# Side-chain swaps in a minibinder against a DUF4286 protein

The target was a DUF4286 domain-containing protein from Endozoicomonas.

Target sequence: MIIYEVNCLVEASIERPFLTWLKEHATQIVTLEGFEKASISLIKLDDRLDEHSERTGFSVTYRLENQAALDNYLKEYAPTLREDGLKRFGTQMTIYRRVLGGALFEVRRSTQ

Starting minibinder: SKKAKKFFKAVVKGKYKSEKDANDELFKNSLDEYKELFKLFKKEEKKAPKKIKMIIRFLIRVLKNFFGP

In silico complex, binder last:
Amino acid sequence: MIIYEVNCLVEASIERPFLTWLKEHATQIVTLEGFEKASISLIKLDDRLDEHSERTGFSVTYRLENQAALDNYLKEYAPTLREDGLKRFGTQMTIYRRVLGGALFEVRRSTQ
Amino acid sequence: SKKAKKFFKAVVKGKYKSEKDANDELFKNSLDEYKELFKLFKKEEKKAPKKIKMIIRFLIRVLKNFFGP
Repeated sequence: MIIYEVNCLVEASIERPFLTWLKEHATQIVTLEGFEKASISLIKLDDRLDEHSERTGFSVTYRLENQAALDNYLKEYAPTLREDGLKRFGTQMTIYRRVLGGALFEVRRSTQ
Repeated sequence: SKKAKKFFKAVVKGKYKSEKDANDELFKNSLDEYKELFKLFKKEEKKAPKKIKMIIRFLIRVLKNFFGP
């Protein structure tokens, strides 16, 4: 299992059209082989970022079956899809990414 | 590439006055040319005049988005 995080910082002025585009973008990507789901979350806080930025952060989290699925996406699809986003929003957008493996440990609070 | 070098020289000469104009022209190149341009702009960044340096820094930031996971 692979978790692929794509974190997008955009100027607040474009956050609505950007989120609309991002939903369509993520929807397209999850149709690819080995992609299982995507979720988009607002970045409330990220210690890696300059807190003085007047920006809105969106984090897209993709769940993939394996590394081979991610490698295929990065080779065959990512260049074109990244071009589309950067062509539209490149003056107002910054992206940083992280790739995680499956959970090594998970525990849940008992509710019953 | 001759296409990449032509774009690089145009940027250094100040042909593109805004980030948007430079961004639009950048995407007339191909993936292999983006790698070449990234190397060229990284070398030029420190010695470029202030106005041109701002455009170069922008293009470097955009190009970084093609590389890596």

All structures and binding outcomes here were predicted by computation, and none has been checked by experiment.

## Contacts with target T91 and M93

Trial 1 made the swap K20H in binder helix 2, where the lysine only grazed target T91. After K20H, the binder showed a predicted loss in affinity relative to the starting design. The variant could not be placed on the target with confidence, a result that so marginal a contact did not explain.

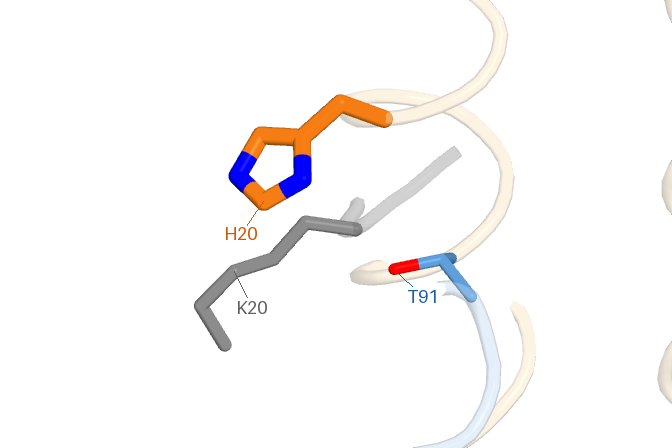
Binder swap K20H near target T91, with the old side chain in gray, the new one in orange and target residues in blue. In every panel, a dashed line is a polar contact in that particular model; the discussion ignores those that don't recur across predictions.

Trial 2 tested R61N in helix 4. The arginine hydrogen-bonded to the backbone of target M93 but lay near the like charge of target R55. Against the working design, still the starting sequence, the variant roughly tied on predicted affinity, and R61 was kept. N61 made no steady contact, while binder N65 took up a hydrogen bond to the M93 backbone. That substitute bond and relief from charge repulsion may have offset the loss.

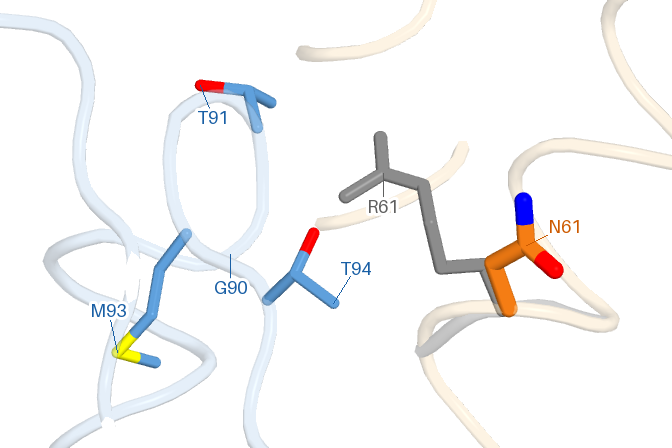
Binder swap R61N with target G90, T91, M93 and T94.

## Aromatic residues facing target E83

Trial 3 introduced F27Y in helix 2, where the phenylalanine lay against E83, L86 and K87 of a target helix. Predicted affinity for the target was reduced, and no reliable binding pose emerged. Tyrosine differs only by a hydroxyl, which may have crowded the site or been buried without a partner.

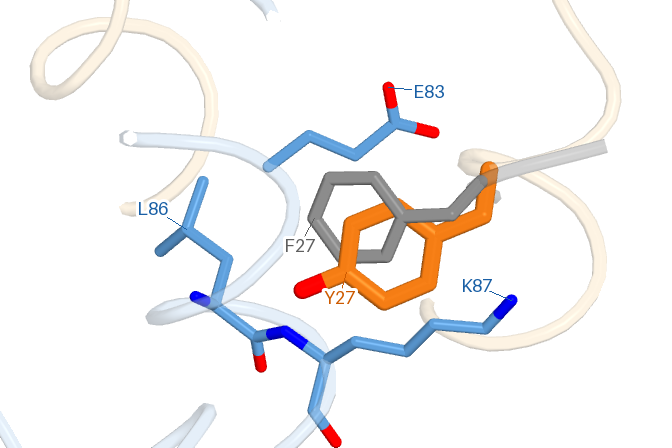
Binder swap F27Y with target E83, L86 and K87.

Trial 4 made F66N in helix 4. The ring rested on target R82, E83 and L86, and the residue's backbone hydrogen-bonded to R82. As far as predicted binding went, F66N was detrimental. The modelled complex became uncertain, probably because a small polar amide could not cover L86 and the aliphatic stems of its charged neighbours.

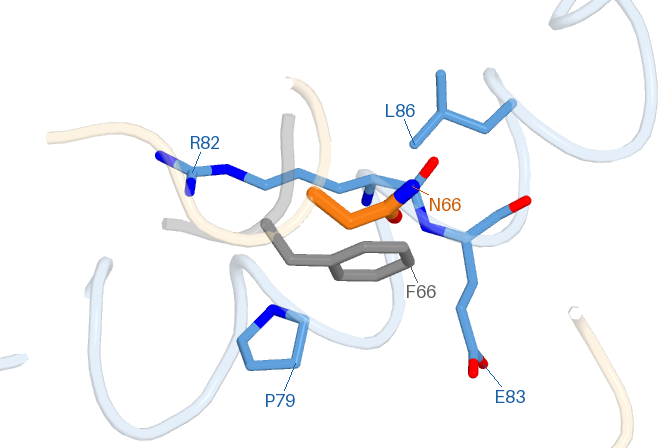
Binder swap F66N, laid onto the earlier design's pose, with target P79, R82, E83 and L86.

Trial 5 tested Y34V in helix 3, where the tyrosine both leaned on target E83 and hydrogen-bonded to it. After Y34V, the binder was predicted to lose affinity relative to the working design. Its placement on the target was unresolved. Valine is short and has no side-chain donor, so it presumably could replace neither interaction.

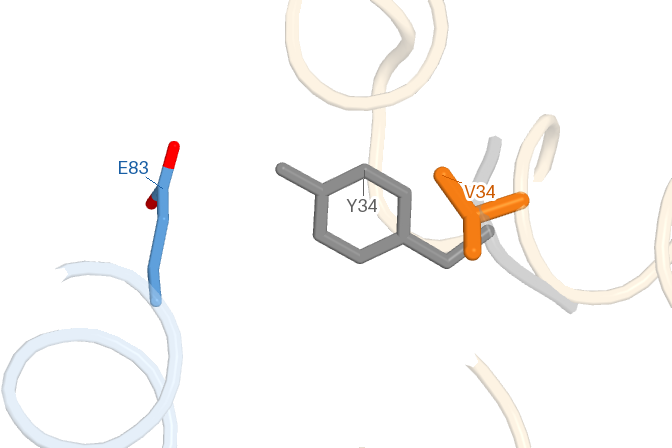
Binder swap Y34V with target E83.

Trial 6 made F66K, again replacing the ring that covered target R82, E83 and L86. Against the working design, the variant lost on computed affinity and had no dependable pose. Although lysine could in principle pair with E83, it likely brought a charge into a site better suited to nonpolar packing, close to the positive R82.

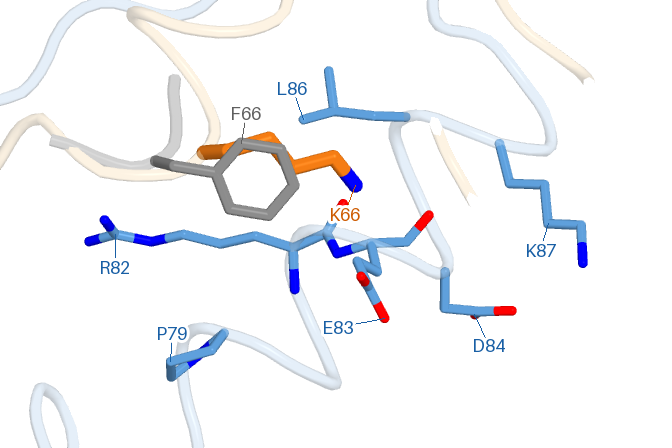
Binder swap F66K, laid onto the earlier design's pose, with target P79, R82, E83, D84, L86 and K87.

## Binder helix 4 and the C-terminal loop

Trial 7 introduced N65M in helix 4. The asparagine touched target L86 and I95, and its backbone hydrogen-bonded to target R97. Predicted affinity improved greatly, and the variant became the working design. M65 retained those contacts and also reached target M93 and T94. Its longer, flexible, nonpolar side chain appeared to fill the hydrophobic space between the target's helix and strand better than the amide had.

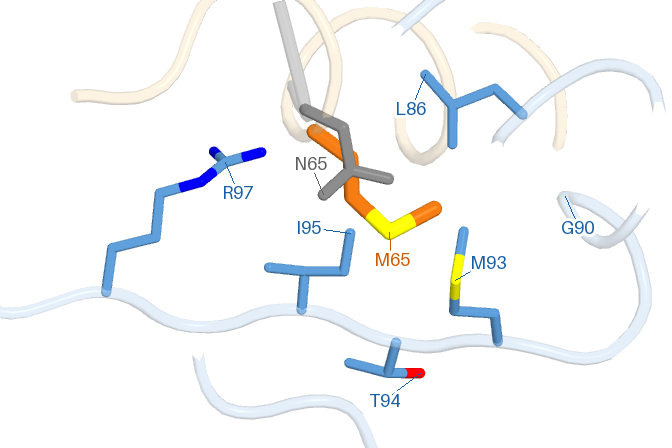
Binder swap N65M with target L86, G90, M93, T94, I95 and R97.

Trial 8 added G68N to the design now carrying M65. This glycine, in the binder's C-terminal loop, made a backbone hydrogen bond to target R82. For predicted binding, the swap was strongly detrimental, and no trustworthy complex was obtained. The bond itself needed no side chain, so glycine's small size or conformational freedom may have been what let the loop approach R82.

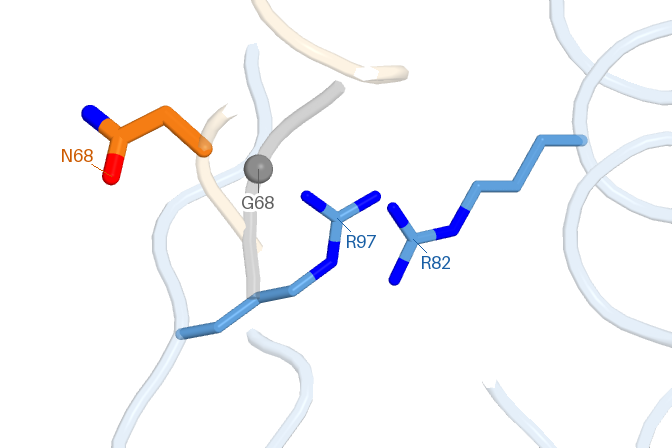
Binder swap G68N, laid onto the earlier design's pose, with target R82 and R97.

## Binder helices 2 and 3

Trial 9 tested Y34K, replacing the tyrosine that contacted and hydrogen-bonded to target E83. After Y34K, the binder showed a large predicted loss in affinity relative to the working design. Its position on the target was uncertain. An opposite charge on a flexible chain was apparently no substitute for a rigid ring bearing a hydroxyl.

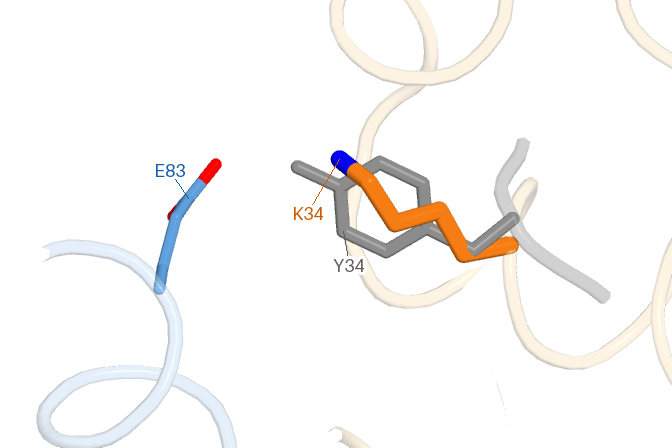
Binder swap Y34K with target E83.

Trial 10 made E19P in helix 2, where the glutamate brushed target T91. Against the working design, the variant about tied on predicted affinity and was not carried forward. P19 made the same faint contact. Proline often disrupts helices, but it may have been tolerated because the position lay near the start of this one.

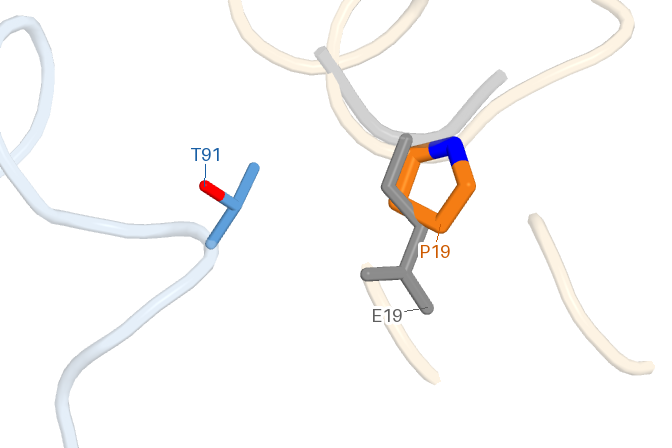
Binder swap E19P with target T91.

Trial 11 introduced Y34M at the same tyrosine that paired with target E83. Predicted affinity was sharply reduced, and the variant lacked a well-defined pose. Methionine offered nonpolar bulk but could not donate a hydrogen bond to the carboxylate. Valine, lysine and methionine all lack both the ring and the hydroxyl, so these trials did not establish which mattered more.

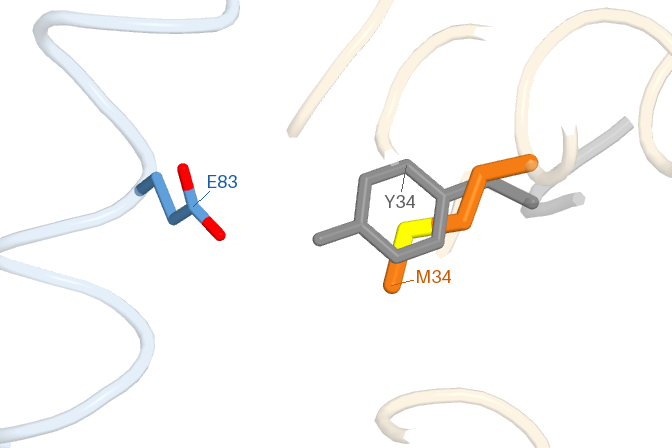
Binder swap Y34M with target E83.

Trial 12 tested F27L, exchanging the ring that spanned target E83, L86 and K87 for a smaller aliphatic group. In terms of modelled binding, F27L was highly detrimental. L27 still touched L86 and K87 but no longer reached E83, suggesting that the site needed the breadth of the ring as well as its hydrophobicity.

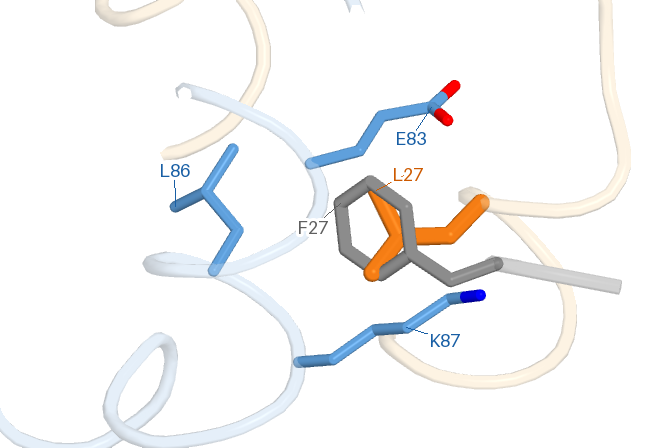
Binder swap F27L with target E83, L86 and K87.

Trial 13 repeated F27Y with M65 in place, the phenylalanine still lying across target E83, L86 and K87. After the swap, predicted affinity fell far below that of the working design. Once more the binder could not be positioned reliably. Together with F27L, this pointed to a close fit that favored a full ring with no polar tip.

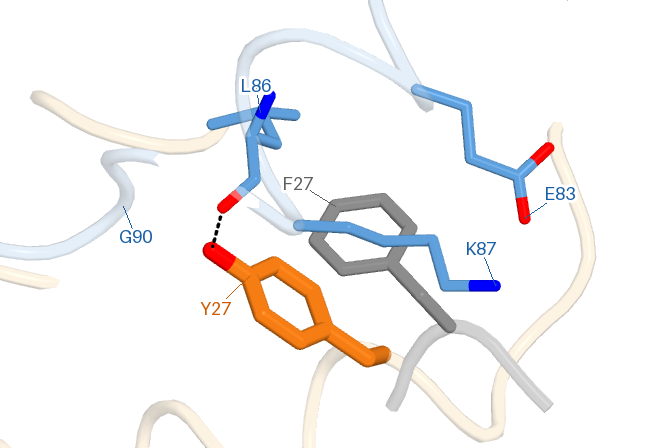
Binder swap F27Y with target E83, L86, K87 and G90.

## The face of helix 4 and the side of helix 3

Trial 14 made M65V. The methionine contacted target L86, M93, T94 and I95, with a backbone hydrogen bond to R97. Against the working design, the variant lost heavily on predicted affinity. V65 kept L86, I95 and the hydrogen bond but gave up M93 and T94, reverting to the contacts of the original asparagine. Nonpolar character alone therefore seemed insufficient without methionine's reach.

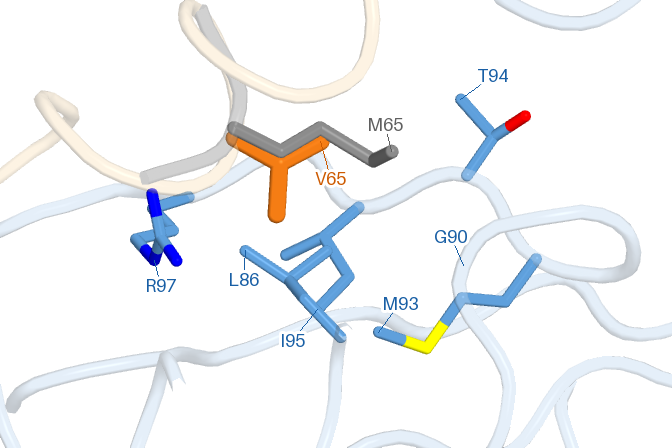
Binder swap M65V with target L86, G90, M93, T94, I95 and R97.

Trial 15 tested F66Q. In the working design, the ring covered target P79 as well as R82, E83 and L86, and the backbone still bonded to R82. Computed affinity was greatly reduced, and no convincing pose was found. As with asparagine and lysine, a polar end group probably suited this patch poorly.

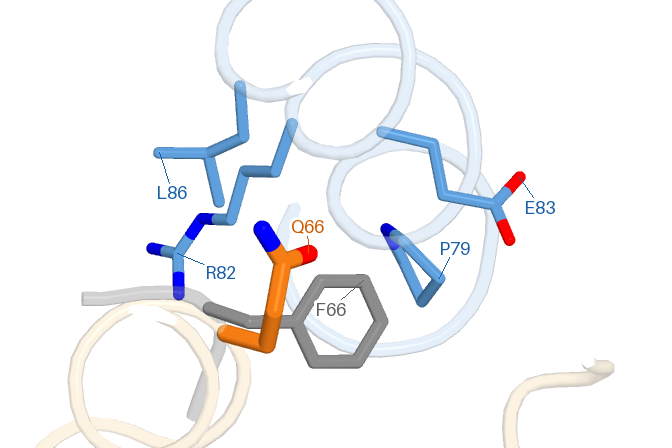
Binder swap F66Q, laid onto the earlier design's pose, with target P79, R82, E83 and L86.

Trial 16 introduced F58V in helix 4, where the ring sat against G90 and T91 of a target loop. As far as predicted binding went, F58V was beneficial, and it joined M65 in the working design. V58 touched only T91, but binder E19 and N23 now also packed against T91, and binder R61 gained a hydrogen bond to the backbone of target G90. The smaller side chain may have let the surrounding residues settle closer to the loop.

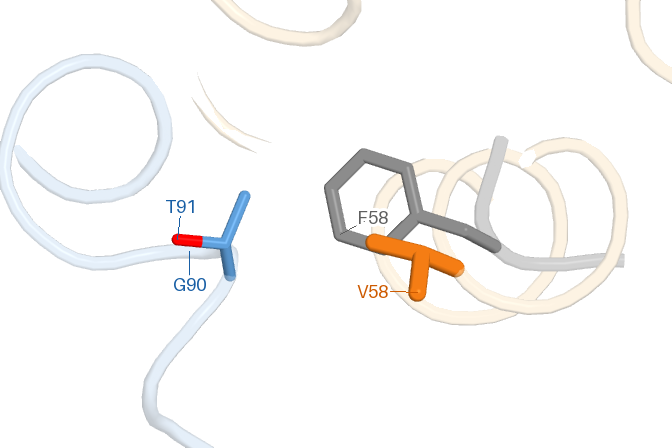
Binder swap F58V with target G90 and T91.

Trial 17 made F66L in the design carrying V58 and M65, replacing the ring on target P79, R82, E83 and L86. After F66L, predicted affinity was about level with the working design, and F66 was retained. L66 preserved those contacts and the backbone bond to R82. Elsewhere, binder N23 gained a hydrogen bond to the backbone of target K87, while binder V62 lost contact with target L86. Set beside the polar swaps, this suggested that position 66 needed hydrophobic bulk but not necessarily a ring.

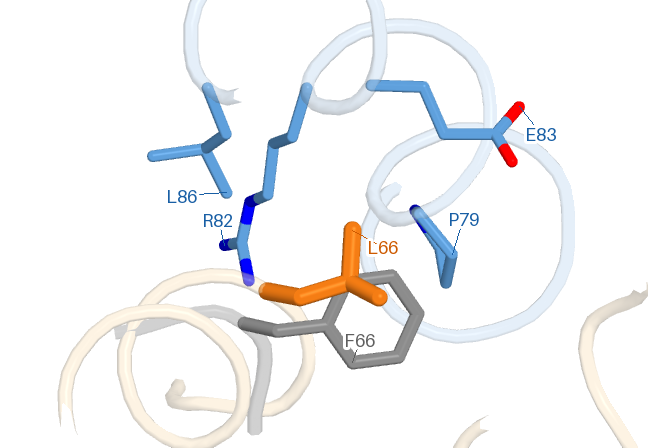
Binder swap F66L with target P79, R82, E83 and L86.

Trial 18 tested K35R in helix 3, where the lysine had no lasting contact with the target. Against the working design, the variant essentially tied on predicted affinity and was not adopted. R35 likewise stayed clear of the target, as might be expected of a charge-preserving swap outside the interface.

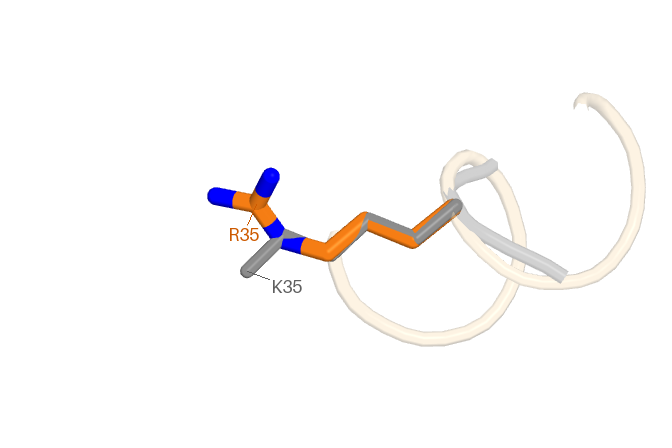
Binder swap K35R, with no target residue close enough to be drawn.

## The interface as a whole

The best design carried F58V/N65M. Its interface was modelled with confidence, and its predicted affinity was far above that of the starting design.

Final minibinder: SKKAKKFFKAVVKGKYKSEKDANDELFKNSLDEYKELFKLFKKEEKKAPKKIKMIIRVLIRVLKMFFGP

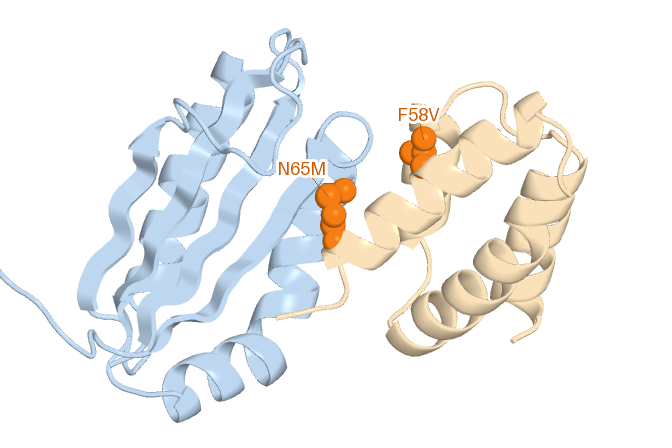
The whole final complex, with the target in pale blue, the binder in pale orange and the side chains that differ from the start as orange spheres.

The predictions favored nonpolar coverage of target L86 and its surroundings, carried by binder positions 27, 62, 65 and 66. Position 65 did best with a long, flexible methionine that reached target M93 and T94, beyond the range of asparagine or valine. Position 27 favored phenylalanine over leucine or tyrosine. Position 66 accepted phenylalanine or leucine, whereas polar or charged side chains there are best avoided.

Around this core, the predictions favored tyrosine at binder position 34 to pack against and hydrogen-bond to target E83, and glycine over asparagine at 68, beside target R82. At position 58, compact valine suited the target's G90–T91 loop better than a bulky ring. Binder R61 bonded to the target backbone from that loop to M93, although asparagine had been tolerated there in the starting design. Positions 19 and 35 accepted the swaps tried, but histidine was disfavored at 20 for reasons the contacts left open.